# Nanobody substitutions against a Cryobacterium XRE family regulator

The target is an XRE family transcriptional regulator from an unclassified Cryobacterium, possibly a single domain of it. The binder is a nanobody, numbered sequentially along its chain rather than by an antibody scheme. All structures and outcomes here are computed, not measured, with each effect inferred by comparing predicted interfaces.

Target sequence: MNTTRWWAYVMRVTDNAGGVDIARKAEFDPSAVSRWKRGENPRWDFVLKFARAYGRNVLEALTEAGFITESESQLHDIKVGVADLTTVELLEEVLSRLR

Starting nanobody: QVQLQESGGGLVQAGGSLRLSCAASGNTDNIALMGWYRQAPGKERELVASINIIGLTNYADSVKGRFTISRDNAKNTVYLQMNSLKPEDTAVYYCAAAWPRPYVDDERVLGGYDYWGQGTQVTVSS

This is the structural model for those sequences.
Amino acid sequence: MNTTRWWAYVMRVTDNAGGVDIARKAEFDPSAVSRWKRGENPRWDFVLKFARAYGRNVLEALTEAGFITESESQLHDIKVGVADLTTVELLEEVLSRLR
Amino acid sequence: QVQLQESGGGLVQAGGSLRLSCAASGNTDNIALMGWYRQAPGKERELVASINIIGLTNYADSVKGRFTISRDNAKNTVYLQMNSLKPEDTAVYYCAAAWPRPYVDDERVLGGYDYWGQGTQVTVSS
Repeated sequence: MNTTRWWAYVMRVTDNAGGVDIARKAEFDPSAVSRWKRGENPRWDFVLKFARAYGRNVLEALTEAGFITESESQLHDIKVGVADLTTVELLEEVLSRLR
Repeated sequence: QVQLQESGGGLVQAGGSLRLSCAASGNTDNIALMGWYRQAPGKERELVASINIIGLTNYADSVKGRFTISRDNAKNTVYLQMNSLKPEDTAVYYCAAAWPRPYVDDERVLGGYDYWGQGTQVTVSS
């Protein structure tokens, strides 16, 4: 079975939780987790929901899902350390449009 | 699948401005990177500007300070504001989009683009 970077991250963060439990906590359909296990790329909005549900840095999760590079997340870590809210505000705006 | 449709090209005098638009349709929730490329007669297609899902941008040196890429997530649309245009900016401008790269060992995760528009002509007269 091919393990994607995203799926390995999900299993690491959740301590190998079941897909139904992950979906319930992150508030999306369990079929999304099943698709991740089969190697499908996660939607960016589900990446954000997962990161928030498990208390993870959103840039970390986006990097693990392949949406941004590690370099992009590290440059942002420097700016986030001095309270650069522009990127966080953008991500929160996108999340608010999800319902 | 994703379809990209460019608009906003045209003829403009040197020093003028144009705003290009690229509307994305289809399965747009998985787009990691969008960008603009251009191809002038007799030249290879080159990156002009790109923007990722968190709003980080990259620009070709030749357009820095003159062009601005932005996006409107509600409309699934990316824009290229082109100011202080020069005859050297004359080209066909293409919108492009890339999926996330799910495998760790792919050094070109955000490298190539998976979808391309048809292109829009920009002509800058002296």

The starting design engages the target with all three CDRs. In CDR1, N30 rests against target R43 and A32 against target F67. In CDR2, I53 lies on target W44 and F67, and I54 on target I68 and L91, while N52 hydrogen-bonds to target E72 and L56 leans on the same glutamate. In CDR3, P100 covers target loop residues G66 and F67.

Every substitution is in the nanobody, and each step is built on and compared with the running best.

## Step 1: D29F, L56I

D29F in CDR1 with L56I in CDR2 is predicted to be advantageous. D29 only grazes target W44, whereas F29 lies against target R43, W44 and D45 and forms a backbone-to-backbone hydrogen bond with W44. The ring plausibly offers more surface and removes a negative charge near D45. I56 keeps the contact with target E72, and I53 now reaches target L62. Both substitutions enter the running best.

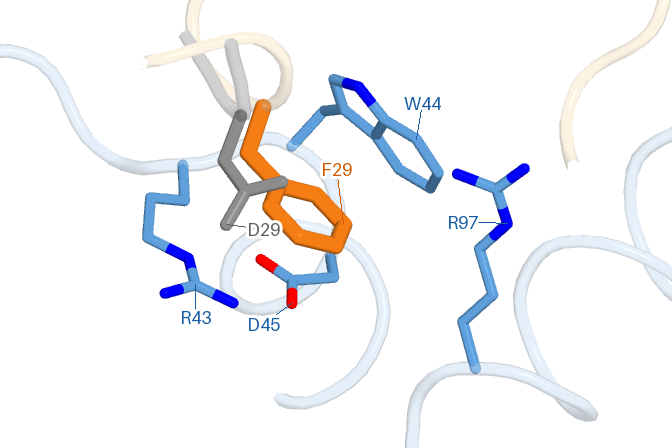
D29F beside target R43, W44 and D45, with the old side chain gray, the new one orange and target residues blue. Dashes in these pictures mark polar contacts in a single prediction; some don't hold up in repeat predictions, and the text doesn't count them.

## Step 2: N52G, I53T

The CDR2 pair N52G and I53T gives a large predicted loss. The variant has no reliable pose, so only the old contacts offer clues. Glycine cannot supply the side-chain hydrogen bond to target E72, and threonine puts a hydroxyl where I53 meets the nonpolar target residues W44, L62 and F67.

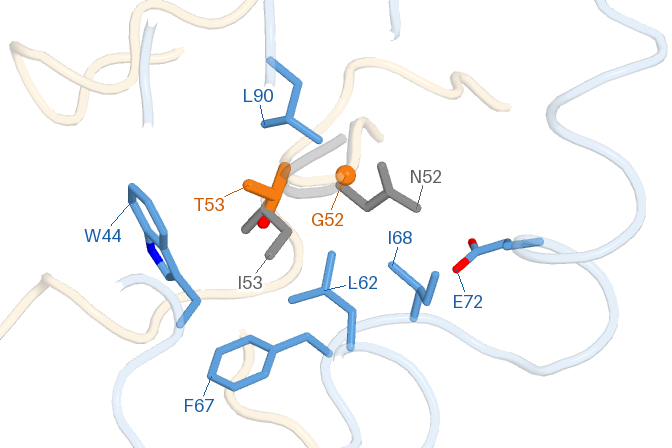
N52G and I53T laid onto the earlier pose, near target W44, L62, F67 and E72.

## Step 3: F29W, A32G, P100G, V104W

Together, F29W, A32G, P100G and V104W are strongly disfavored by the calculation. The pose shifts, although W29 retains the contacts of F29 and W104 finds target R5 and G66. G32 and G100 only skim target F67, and position 100 loses target N41. The glycines may be responsible, since they remove packing surface and loosen CDR1 and CDR3.

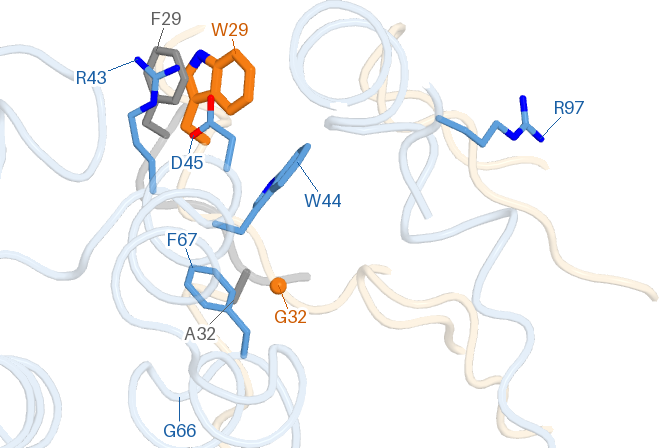
F29W and A32G with target R43, W44, D45 and F67.

## Step 4: F29L, I31G

Combining F29L and I31G in CDR1 is expected to hurt badly, and no dependable pose emerges. Leucine lacks the flat face that F29 presents to target R43, W44 and D45. I31 only brushes target W44 and F67, but may support the shape of its own loop.

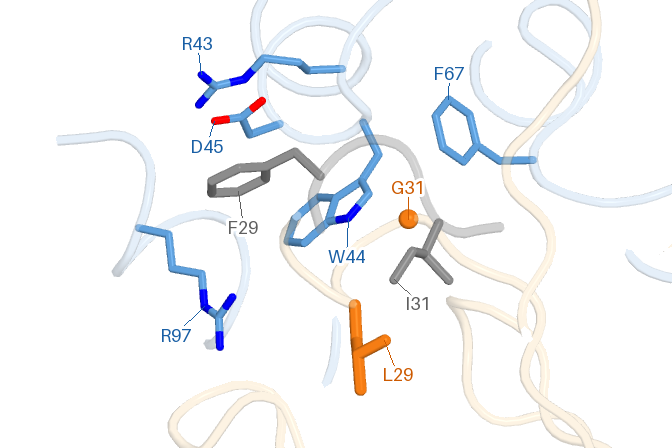
F29L and I31G overlaid on the earlier pose, beside target R43, W44, D45 and F67.

## Step 5: N30W, G55W

N30W in CDR1 and G55W in CDR2 yield a predicted gain. N30 is by now only loosely in contact, while W30 spreads over target N41, P42 and R43 and hydrogen-bonds to the N41 backbone. W55 reaches target L91, where glycine has no stable contact. The added surface probably outweighs the loss of a contact between I54 and target L59, and both tryptophans are carried forward.

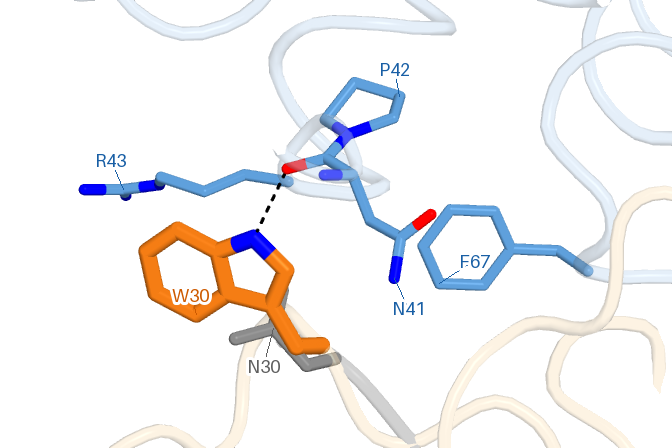
N30W at target N41, P42 and R43.

## Step 6: I54Q, Y103M

I54Q in CDR2 plus Y103M in CDR3 is predicted to be very damaging, leaving the pose uncertain. Glutamine brings a polar amide to the spot where I54 meets target I68. That seems the likelier cause, as Y103 has only a glancing contact with target R5.

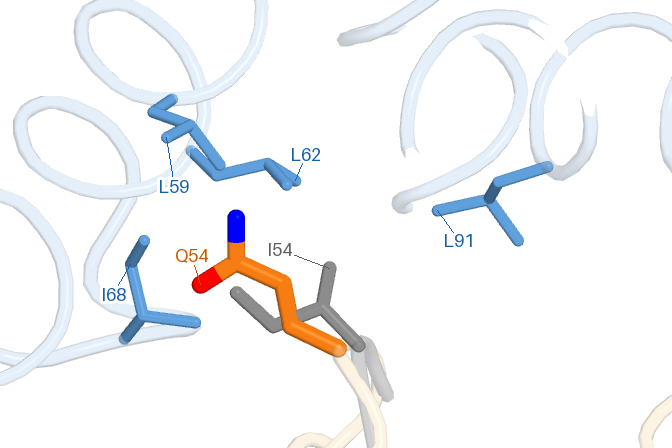
I54Q placed on the earlier pose, among target L59, L62, I68 and L91.

## Step 7: F29D, D106P

With F29D and D106P, the predicted loss is large. D29 keeps the backbone bond to target W44 and forms a salt bridge with target R43. However, it gives up the ring's packing on target W44, D45 and L98 and sits close to the like charge of D45. In CDR3, P106 loses the hydrogen bond to target S71. The salt bridge apparently cannot offset these costs.

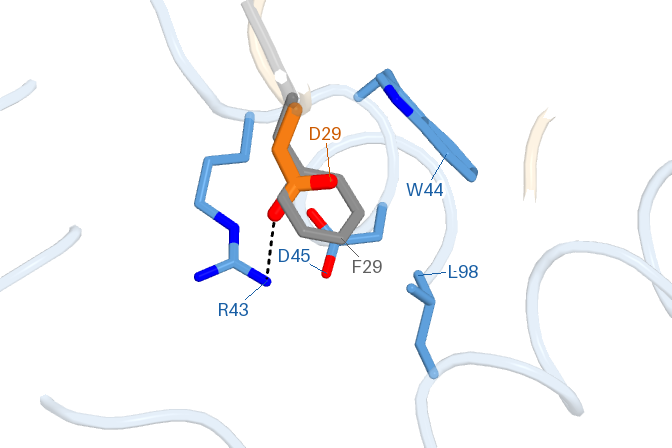
F29D with target R43, W44, D45 and L98.

## Step 8: W30Y, N52D, I54L, Y103G

The set W30Y, N52D, I54L and Y103G is predicted to be highly harmful, with no trustworthy pose. D52 would face target E72 with a like charge, and Y30 may not reproduce the bond from W30 to target N41. L54 reshapes the contact with target I68, and G103 adds flexibility to CDR3. Their shares cannot be separated.

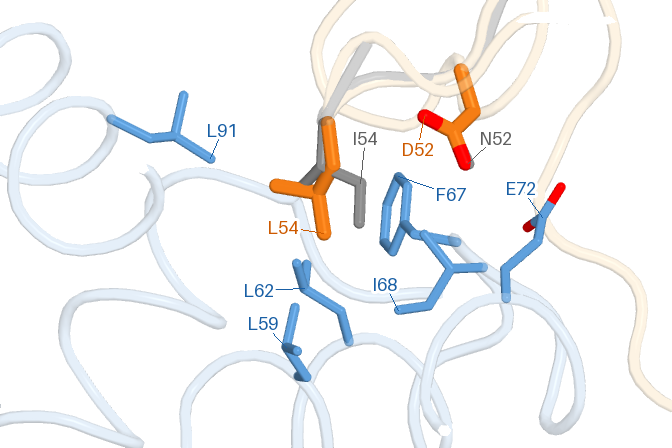
N52D and I54L set onto the earlier pose, near target F67, I68 and E72.

## Step 9: F29D, I53F, I54F, P102Y

F29D, I53F, I54F and P102Y are together expected to hurt severely, and the binder's placement becomes unreliable. Besides the loss of F29, two rigid rings may crowd the CDR2 contacts with target W44, L62, F67 and I68. Y102 also replaces a proline that rests on target R5.

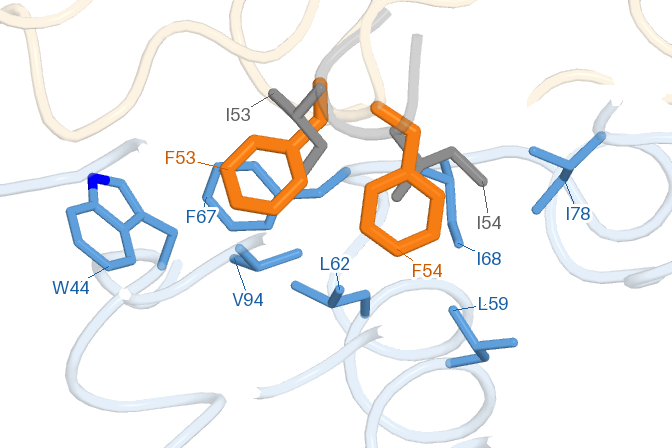
I53F and I54F among target W44, L59, L62, F67 and I68.

## Step 10: A32S, Y103F

A32S with Y103F is predicted to be tolerated, with essentially no change. Serine is small enough to sit against target F67 as alanine does. F103 makes fuller contact with target R5 than tyrosine, without an evident benefit. The running best stays as it is.

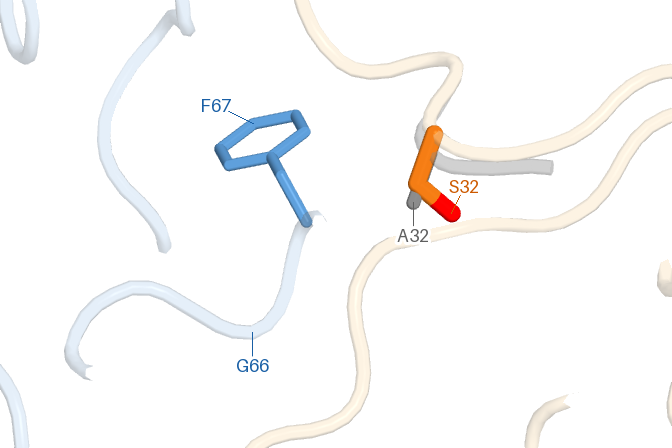
A32S next to target G66 and F67.

## Step 11: F29D, W30N, I56G, D106P

For F29D, W30N, I56G and D106P, the calculation gives a steep loss. D29 and N30 only graze the target segment around R43 that the two rings cover, and the bond to target N41 disappears. G56 lets go of target E72, and P106 of target S71, so all three CDRs surrender contact.

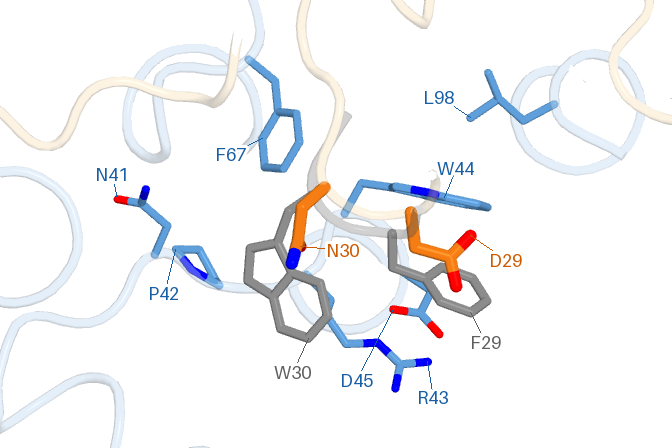
F29D and W30N along target N41, P42, R43, W44 and D45.

## Step 12: F29D, A32P, Y103K, R108N

The combination of F29D, A32P, Y103K and R108N is heavily disfavored, and its pose is unresolved. F29 is again missing, P32 may distort CDR1 at target F67, and K103 could bring positive charge near target R5. R108 has no lasting target contact to lose.

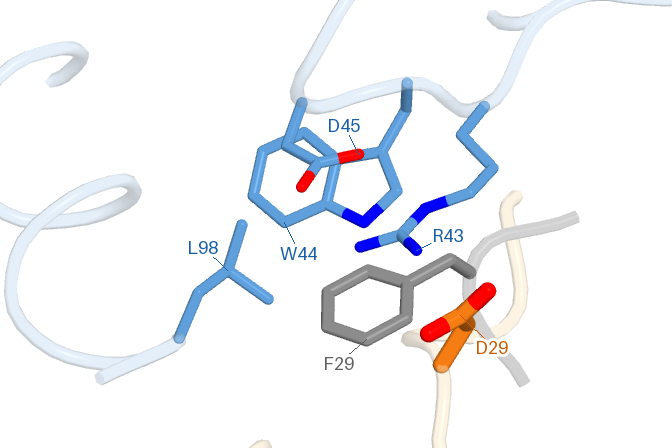
F29D near target R43, W44, D45 and L98.

## Step 13: I54W, P102V

Introducing I54W and P102V is predicted to be very harmful. The nanobody adopts a different pose, in which W54 leaves target I68 to lie against target T63 and E70, hydrogen-bonding to T63. V102 trades target R5 for faint contacts with target I78, V80 and L91. Tryptophan may be too bulky for the original site.

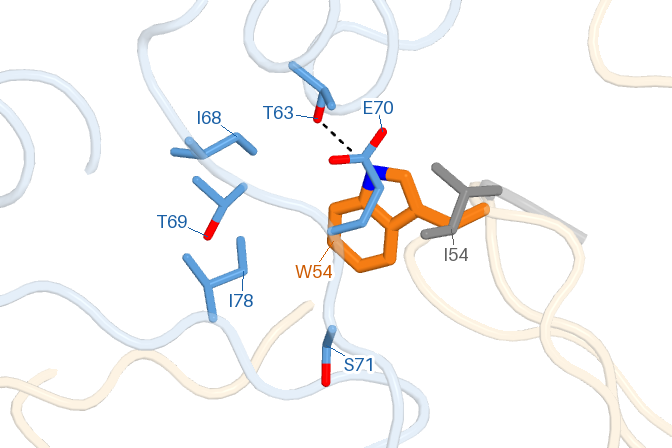
I54W with the old binder laid onto the new pose, near target T63, I68 and E70.

## Step 14: F29W, P100A

F29W and P100A are predicted to be harmless but bring no gain, so neither is kept. W29 reproduces the contacts of F29, including the backbone bond to target W44. A100 holds target F67 but releases N41 and G66, and W30 loses target P42. This suggests that the loss in step 3 stems mainly from the substitutions accompanying F29W.

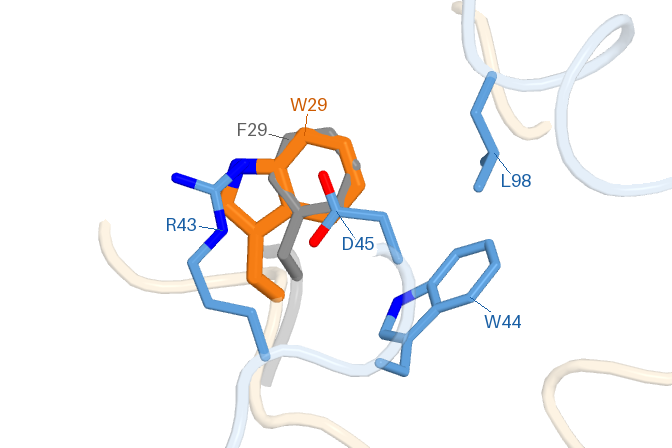
F29W against target R43, W44, D45 and L98.

## Step 15: N52D, R101E, Y103I, D106P

Taken together, N52D, R101E, Y103I and D106P are disfavored by the calculation. D52 replaces the hydrogen bond to target E72 with a probable repulsion, and P106 drops target S71. E101 preserves the backbone bond to target G66, I103 still only grazes target R5, and I54 regains target L59. The loss is milder than in step 7, which also includes D106P, hinting that F29D matters there.

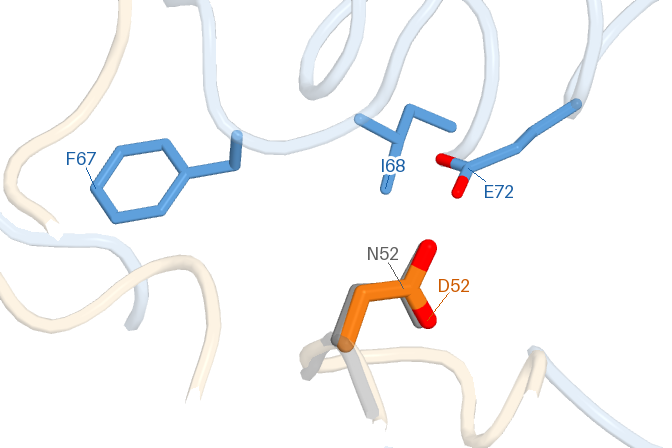
N52D beside target F67, I68 and E72.

## Step 16: T28V, I53V, W99R, V104I

T28V, I53V, W99R and V104I are jointly predicted to be helpful. V53 keeps the contacts with target W44, L62 and F67, and V28 brushes W44 just as threonine does. Positions 99 and 104 make no stable target contact before or after, and the bond from D106 to target S71 is lost. These contacts do not explain the gain. All four substitutions join the running best.

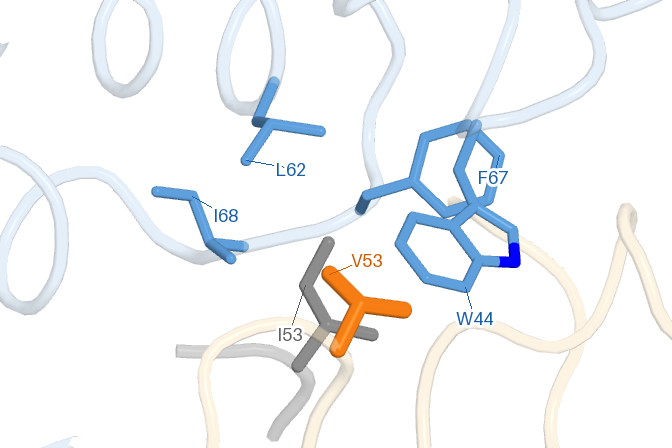
I53V with target W44, L62, F67 and I68.

## Step 17: F29D, I54F, I56G, P102Y

A large predicted loss follows from F29D, I54F, I56G and P102Y, with no credible pose. In the running best, I54 meets target L59 and I68, I56 meets target E72 and I78, and P102 meets target G66. The variant plausibly crowds positions 54 and 102 while stripping packing from 29 and 56.

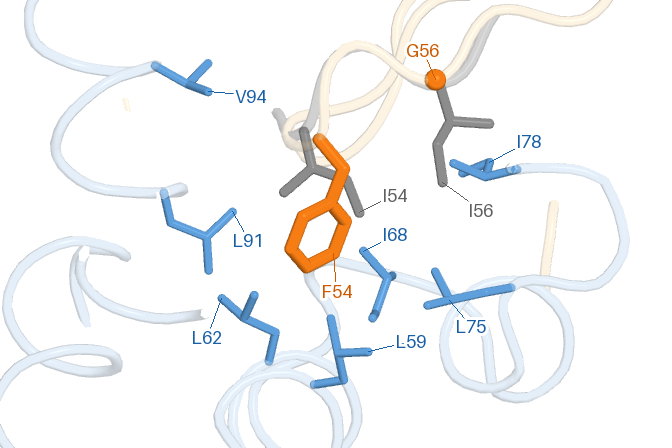
I54F and I56G near target L59, I68, L75 and I78.

## Step 18: V28I, F29G, A32S, V53L

The group V28I, F29G, A32S and V53L is expected to hurt considerably. G29 retains the backbone bond to target W44 but none of the ring's packing, so that bond alone seems insufficient. L53 loses target L62, and W55 loses its contact with target V94. I28 and S32 keep their predecessors' contacts.

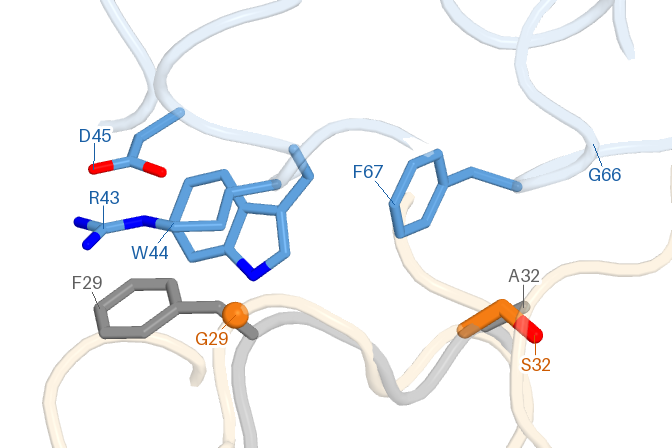
F29G and A32S with target R43, W44, D45 and F67.

## Step 19: F29K, N52R

Pairing F29K with N52R is predicted to be damaging. K29 maintains the packing and backbone bond of F29 but places positive charge near target R43. R52 forms a salt bridge with target E72, hydrogen-bonds to the F67 backbone and lies against F67 and I68. I54 gains target L62, while W30 loses target P42. Repulsion at position 29 may outweigh the new contacts, though arginine is not tested alone.

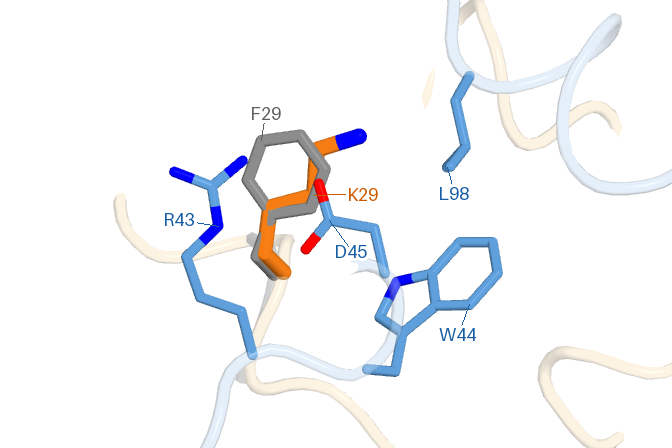
F29K beside target R43, W44 and D45.

## The final design

The best design is the one from step 16, carrying T28V, D29F, N30W, I53V, G55W, L56I, W99R and V104I. It is strongly favored over the start, and its interface is predicted with confidence.

Final nanobody: QVQLQESGGGLVQAGGSLRLSCAASGNVFWIALMGWYRQAPGKERELVASINVIWITNYADSVKGRFTISRDNAKNTVYLQMNSLKPEDTAVYYCAAARPRPYIDDERVLGGYDYWGQGTQVTVSS

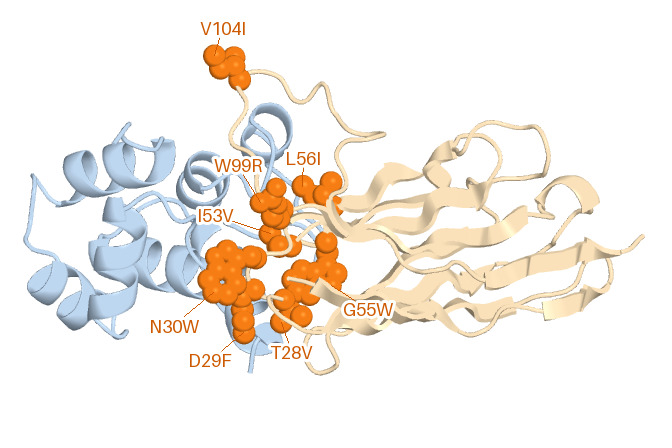
The final complex, with the target pale blue, the binder pale orange and side chains that differ from the start as orange spheres.

## What this target wants

Because every step changes several residues, these preferences are inferences. In CDR1, the predictions favor phenylalanine or tryptophan at position 29, covering target R43, W44 and D45 alongside a backbone bond to W44. They also favor tryptophan at 30, over target N41, P42 and R43, and a small alanine or serine at 32, against target F67.

In CDR2, they favor a neutral asparagine at 52 for the hydrogen bond to target E72, followed by a nonpolar run. Valine or isoleucine at 53 meets target W44, L62 and F67, and isoleucine at 54 meets L59 and I68. Tryptophan at 55 reaches target V80 and V94, and isoleucine at 56 lies on E72 and I78.

In CDR3, P100 and P102 rest on the target loop at G66, with the backbone of R101 bonded to that glycine, and alanine appears acceptable at 100. Framework residue N73 adds a contact with target W44.

The predictions disfavor variants with a charge at 29, an acid at 52, polar or aromatic side chains at 53 or 54, or glycine in place of a packing side chain. Even leucine at 29, 53 or 54 appears only in disfavored variants, so shape probably matters as well as hydrophobicity.